# Designing a minibinder against a MarR-type helix-turn-helix protein

The starting design is a 64-residue minibinder that lays two helices against its target, an HTH marR-type domain-containing protein. All structures and binding outcomes here come from computational prediction, and none has been measured in an experiment.

Target sequence: MNKTELIQKAVSFQKEINRLIMGYRTEKWLALNITITQLKSLIYIYNKGKASFKDLAGALNVSPPVVTGIVDRLTSQDIIKRIGSTDDRRIQWLTITEKGKKLLNDIRQDSSEEMVKMLEVLSEEDIAALVQGFSALMKNAENSIKGGERLAIATNNRHS

Starting design: SLLEKALKIQEKIFEAEDNVLFAYQKAEKNGSKYAEKLEKIYLKFLDLADELQKLIKEIAKEEQ

This is the structural model for those sequences.
């Protein structure tokens, strides 16, 4: 197997592991009626601080009815809220709630716990090989970070 | 258990919901005549997921 094929396999495995971790249900996930795409919407609103319906529709490349449906689901669970504009009542802003911030923190923490469980069933030989590979990746990623955007790699693990 | 089966069903519905959304996005980008139908199907998945969530909460209370 050549280097290009190995890279393609590594990327494919990363994506599959992310799907398994995000698909694994915990009590926190059971209480929520939210998909991975809707989690992406929550993260977008959080990072922007305050987002309009137009902002979210553009970020997701979806129609107004679709964004309204997503917003209604997120709002009904108290993880985002709508803030009306006093200047123009037709303008509504979307912002994350304290419950929504806690949800994002809990998901990150649960994802780490699930990764630990997956690793615990591996042999020491396999864990050592994984650590060696990750160490090499981290060392080389730090060397290349001078040109850019490496810090987003960990957050992209939750992207479908 | 019934709860475990309902959770598996919910997982499958969530996967389908996102896949319909992806198909809608692709159809819209390509100017497909099916974009509007896919949009309507997606909105129905949102409603279905809401109904299943209510049932899952009821089942969870009974098994607690």
């Amino acid at each position: 197997m050549n280097k290009t094929e190995l890279i393609q396999k590594a990327v494919s495995f990363q994506k599959e592991i992310n799907r398994l971790i995000m698909g694994y249900r915990t009590e926190k996930w059971l209480a929520l009626n939210i998909t991975i795409t809707q989690l992406k919407s929550l993260i977008y609103i959080y990072n922007k601080g305050k987002a309009s319906f137009k902002d979210l529709a553009g970020a997701l490349n979806v129609s107004p009815p679709v964004v309204t449906g997503i917003v209604d689901r997120l709002t009904s669970q108290d993880i985002i809220k709508r803030i009306g504009s006093t200047d123009d009542r037709r303008i509504q802003w979307l912002t994350i709630t304290e419950k929504g911030k806690k949800l994002l923190n809990d998901i990150r923490q649960d994802s780490s716990e699930e990764m630990v469980k997956m690793l615990e069933v591996l042999s020491e030989e396999d864990i050592a090989a994984l650590v060696q590979g990750f160490s090499a990746l981290m060392k080389n990623a730090e060397n290349s970070i001078k040109g850019g955007e490496r810090l987003a790699i960990a957050t992209n693990n939750r992207h479908s | 258990s019934l709860l475990e089966k309902a959770l598996k069903i919910q997982e499958k519905i969530f996967e389908a919901e996102d896949n319909v959304l992806f198909a809608y996005q692709k159809a819209e980008k390509n100017g497909s005549k099916y974009a509007e139908k896919l949009e309507k199907i997606y909105l129905k998945f949102l409603d279905l997921a809401d109904e299943l969530q209510k049932l899952i909460k009821e089942i969870a209370k009974e098994e607690q």

The binder's first helix runs from target L30, past T35 and T37, to V62 and S63, with binder D18 hydrogen-bonding to both threonines. Its second helix returns across target P65, V66, G69, I70 and R73 to N33. Each step makes replacements in the best design so far, called the template.

1. Binder E39 hydrogen-bonds to target S63 and touches V66, while binder D50 hydrogen-bonds to target N33 and forms a salt bridge with R73. What does E39Q/D50M do? Computed binding goes down, and the variant cannot be placed reliably on the target. Altered polar contacts along the second helix may be responsible, but the two replacements cannot be judged separately.

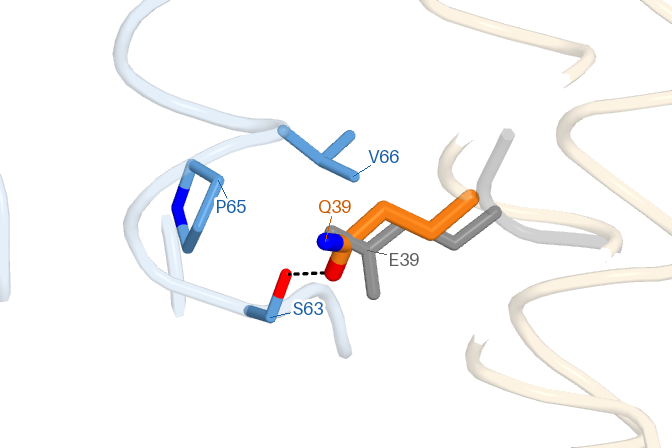
E39Q with target S63, P65 and V66, showing the old side chain in gray, the new one in orange and target residues in blue. Only one of the repeated predictions is pictured each time, with dashes for its possible hydrogen bonds; the text counts only contacts that most of the models share.

2. Binder Y42 hydrogen-bonds to target Q38 and rests against V66 and I70. How does Y42R compare? It ranks far worse, with no dependable binding arrangement. Tyrosine offers a ring for nonpolar neighbors and a hydroxyl for a polar one, and a flexible, charged arginine probably cannot fill both roles.

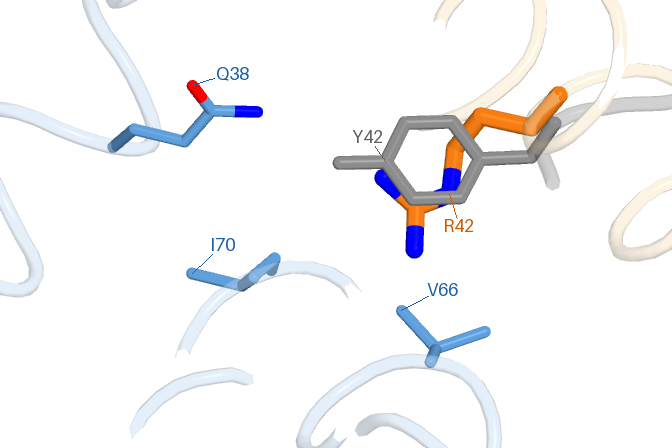
Y42R with target Q38, V66 and I70.

3. What follows from Q10E/L21I, where binder Q10 only grazes target L30 and binder L21 leans on target T37? The pair is predicted to weaken binding. E10 touches and hydrogen-bonds to target N33, and I21 reaches target V62 as well as T37. Binder D18 gains contact with target I36 but loses its hydrogen bond to T35, and binder E17 lets go of target T35 and Q38. These neighboring losses may outweigh the gains.

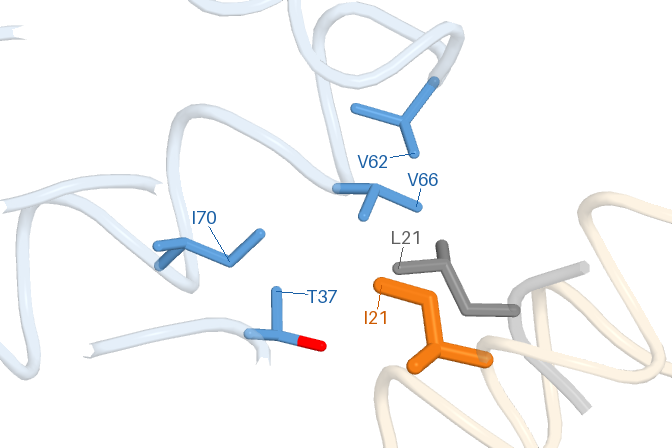
L21I with target T37, V62, V66 and I70.

4. Binder E11 has no consistent target contact, and binder A49 just brushes target N33 and R73. What happens when E11F/A49V adds nonpolar bulk? Computed binding goes down sharply, and the binder's placement becomes uncertain. The original contacts are too sparse to explain this.

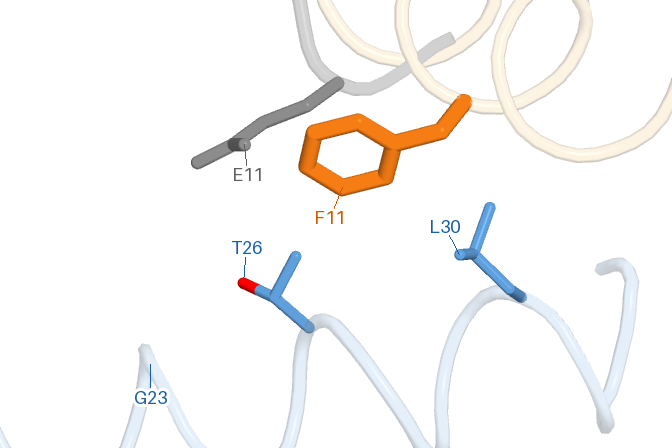
E11F with target G23, T26 and L30.

5. Binder E17 touches target T35, hydrogen-bonds to Q38 and forms a salt bridge with R73. How does the similarly shaped side chain of E17Q fare? It ranks worse and yields no trustworthy model of the complex. Glutamine can still hydrogen-bond, so the likely loss is the negative charge facing target R73.

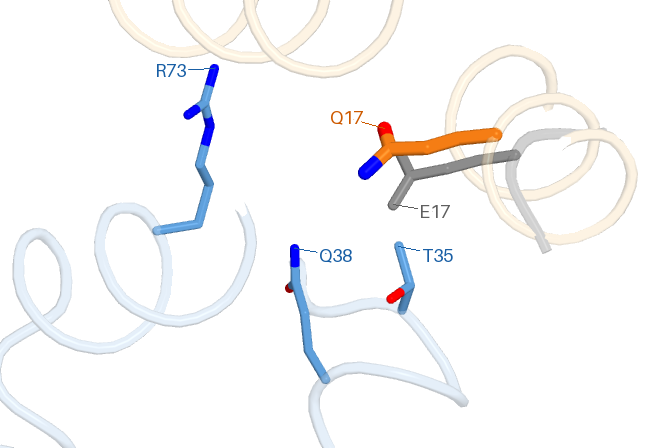
E17Q with target T35, Q38 and R73.

6. Binder Q10 skims target L30, while binder Y24 touches target V62 and hydrogen-bonds to the backbone and side chain of S63. What comes of Q10R/Y24H? Computed binding goes up, and this becomes the template. R10 hydrogen-bonds to the backbone of target L32. H24 keeps the tyrosine's interactions and also fits against target S63 and V66, while binder E28 now meets target V62 and S63. Arginine's reach, a closer fit of the smaller ring, or both could account for the gain.

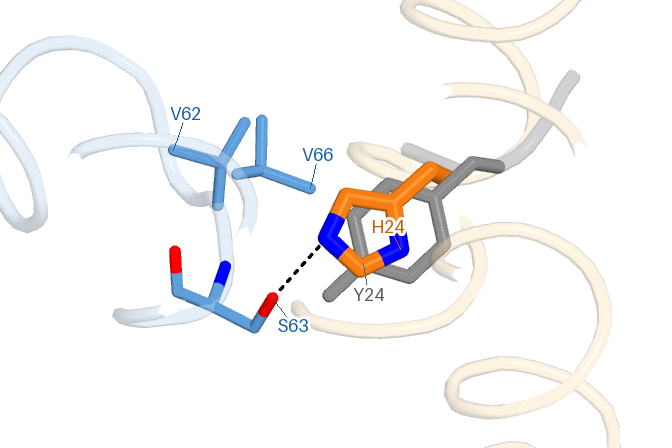
Y24H with target V62, S63 and V66.

7. Binder H24 now sits among target V62, S63 and V66, hydrogen-bonded to the serine, and binder A49 remains at the fringe of target N33 and R73. Which way does H24V/A49L move the prediction? It is computed to be strongly unfavorable, leaving the binding geometry unresolved. Valine's side chain cannot make histidine's hydrogen bonds, a plausible cause, although the larger leucine may also contribute.

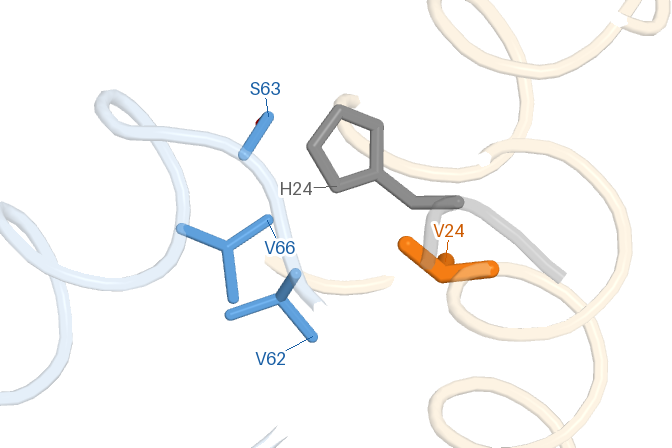
H24V with target V62, S63 and V66.

8. Binder R10 hydrogen-bonds to the backbone of target L32, and binder L46 touches target G69 while its backbone bonds to R73. Target N33 and R73 are lightly touched by binder A49 and bonded by binder D50. What is the effect of R10K/L46F/A49T/D50P? The design ranks worse. K10 bonds to the backbone of target L30 and L32, F46 covers target G69, I70 and R73, and T49 hydrogen-bonds to that arginine, but P50 makes no lasting contact. Proline lacks the backbone hydrogen that a helix uses, so helix strain and the lost D50 interactions may cancel any benefit.

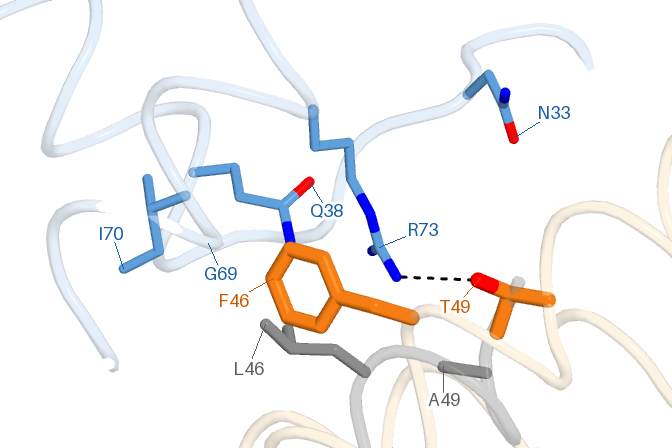
L46F and A49T with target N33, Q38, G69, I70 and R73.

9. In the template, binder Q53 lies against target N33. Does Q53P change anything? It is predicted to weaken binding. Proline still touches target N33, so the contacts do not explain the result; disturbance of the second helix is a reasonable guess.

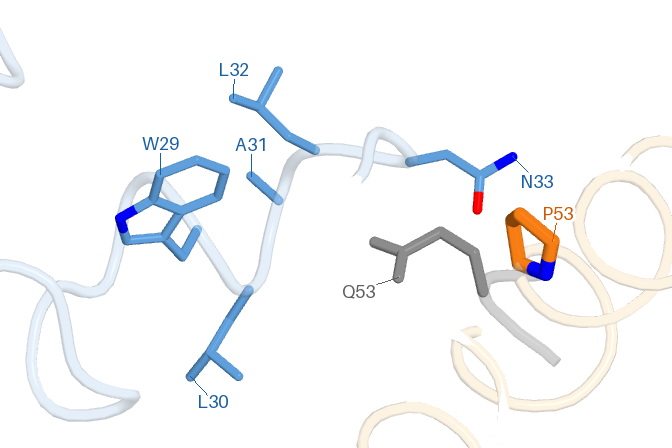
Q53P with target W29, L30, A31, L32 and N33.

10. What about E17L/Q53S, given that binder E17 engages target T35, Q38 and R73, and binder Q53 touches target N33? Computed binding goes down steeply, and no clear docking emerges. Leucine can form neither the salt bridge nor the hydrogen bond of glutamate, which probably matters, though the serine's share is unknown.

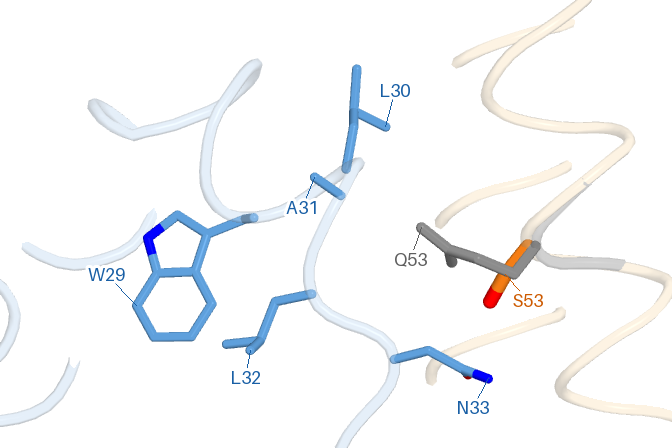
Q53S with target W29, L30, A31, L32 and N33.

11. Binder F14 rests on target N33 and T35, and binder Y42 spans target Q38, V66 and I70. How does F14N/Y42D, trading both rings for short polar groups, turn out? It ranks far worse, with no reliable placement. The shorter side chains probably leave both patches poorly covered, but neither replacement is tested alone.

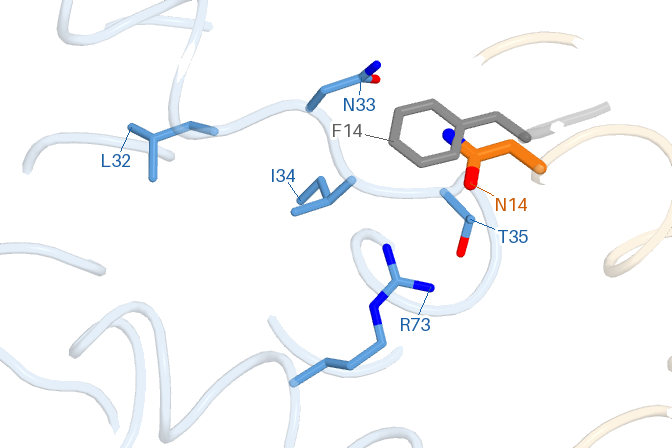
F14N with target L32, N33, I34, T35 and R73.

12. Binder Q25 hydrogen-bonds to the backbone of target L60 and touches V62, while binder E17 meets target T35, Q38 and R73. Where does E17L/Q25M land? The pair is computed to be highly unfavorable, and the modelled complex is uncertain. It shares E17L with step 10, which casts suspicion on the loss of glutamate without clearing the methionine.

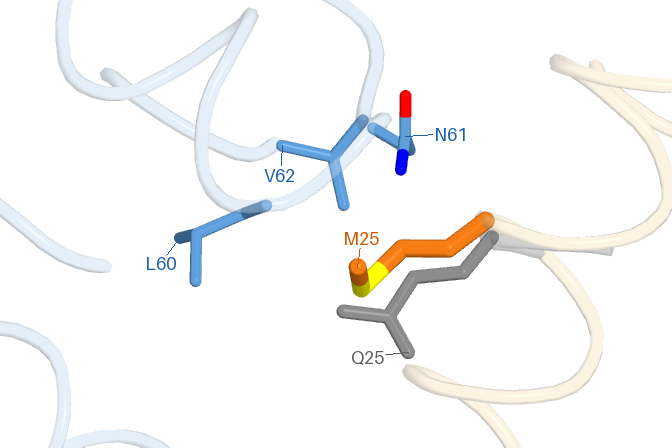
Q25M with target L60, N61 and V62.

13. What if E17G alone removes the binder side chain facing target T35, Q38 and R73? Computed binding goes down by a large margin, and the binder finds no well-defined position. Glycine offers no charge or side-chain contact and tends to loosen helices, which may be why it costs more than glutamine.

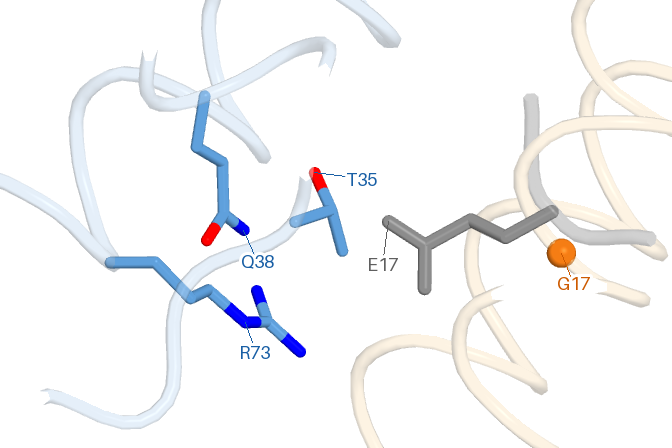
E17G with target T35, Q38 and R73.

14. With binder Y42 bonded to target Q38 and lying against V66 and I70, how does the neutral, polar replacement Y42Q do? It is predicted to weaken binding greatly, and its contacts cannot be assigned with confidence. Together with the arginine and aspartate variants, this suggests that hydrogen-bonding ability is not enough here without the ring.

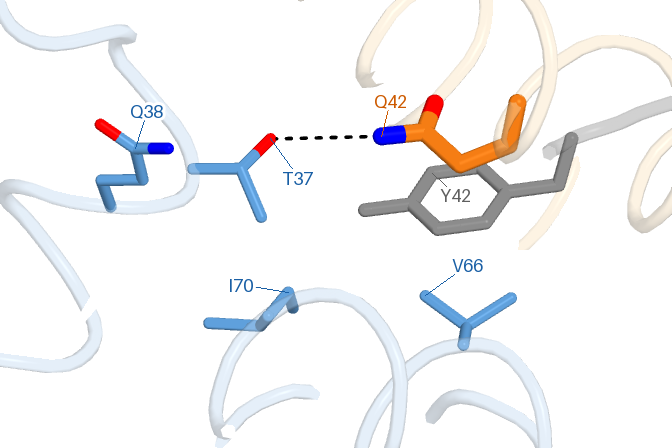
Y42Q with target T37, Q38, V66 and I70.

15. Binder E28 touches target V62 and S63 in the template. What does E28Y bring? It ranks better and becomes the new template. Tyrosine keeps those contacts and extends to target N61, so its broad ring probably covers this loop better than a charged glutamate does.

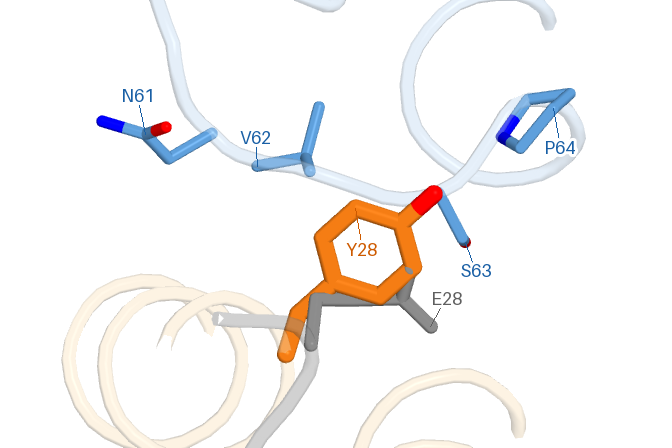
E28Y with target N61, V62, S63 and P64.

16. Binder F14 lies along target N33, I34 and T35, while binder I41 has no persistent target contact. Binder L46 touches target G69 and bonds through its backbone to R73, and binder D50 pairs with target N33 and R73. How does F14H/I41L/L46N/D50N fare? Computed binding goes up, and all four replacements are kept. H14 preserves the ring's contacts and adds hydrogen bonds to target N33 and the backbone of I34. L41 stays out of the interface, N46 keeps only the backbone bond, and N50 hydrogen-bonds to target N33 and R73 without a salt bridge. Elsewhere, binder R10 gains contact with target N33, binder D18 bonds to the backbone of target I36, and binder Y42 loses target I70. Richer hydrogen bonding around the target's N33 loop may explain the gain, but no single replacement can be credited.

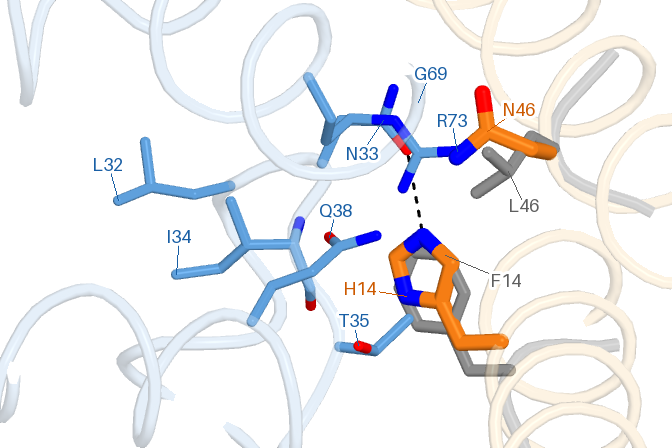
F14H and L46N with target N33, I34, T35, G69 and R73.

The best design comes from step 16 and carries Q10R/F14H/Y24H/E28Y/I41L/L46N/D50N. It ranks far better than the start, and its interface is predicted with confidence.

Final design: SLLEKALKIREKIHEAEDNVLFAHQKAYKNGSKYAEKLEKLYLKFNDLANELQKLIKEIAKEEQ

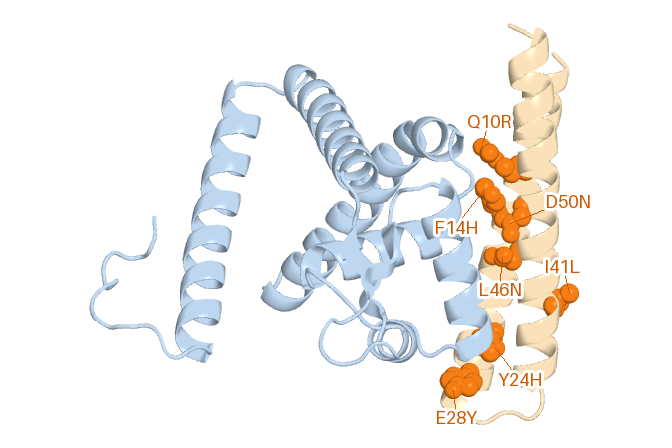
The final complex, with the target pale blue, the binder pale orange and side chains that differ from the start as orange spheres.

Against this target, the predictions most clearly favor a glutamate at binder position 17, facing target Q38 and R73, and a tyrosine at 42, joining target Q38 to V66. A tyrosine at binder position 28, over target N61 to S63, is favorable on its own. Binder D18 holds target T35 to T37 in the models, though it is never replaced.

With support only from combined replacements, the predictions also favor rings that can hydrogen-bond: histidine at binder position 14 for the target's N33 loop, and at 24 for target S63. The same caution applies to arginine at binder position 10, reaching the target backbone at L30 and L32, and to a small polar residue at 50, which need not be charged. The predictions disfavor losing the charge at binder position 17 or the ring at 42, and putting proline in the second helix. Every variant enlarging binder A49 also ranks worse, though always alongside other replacements.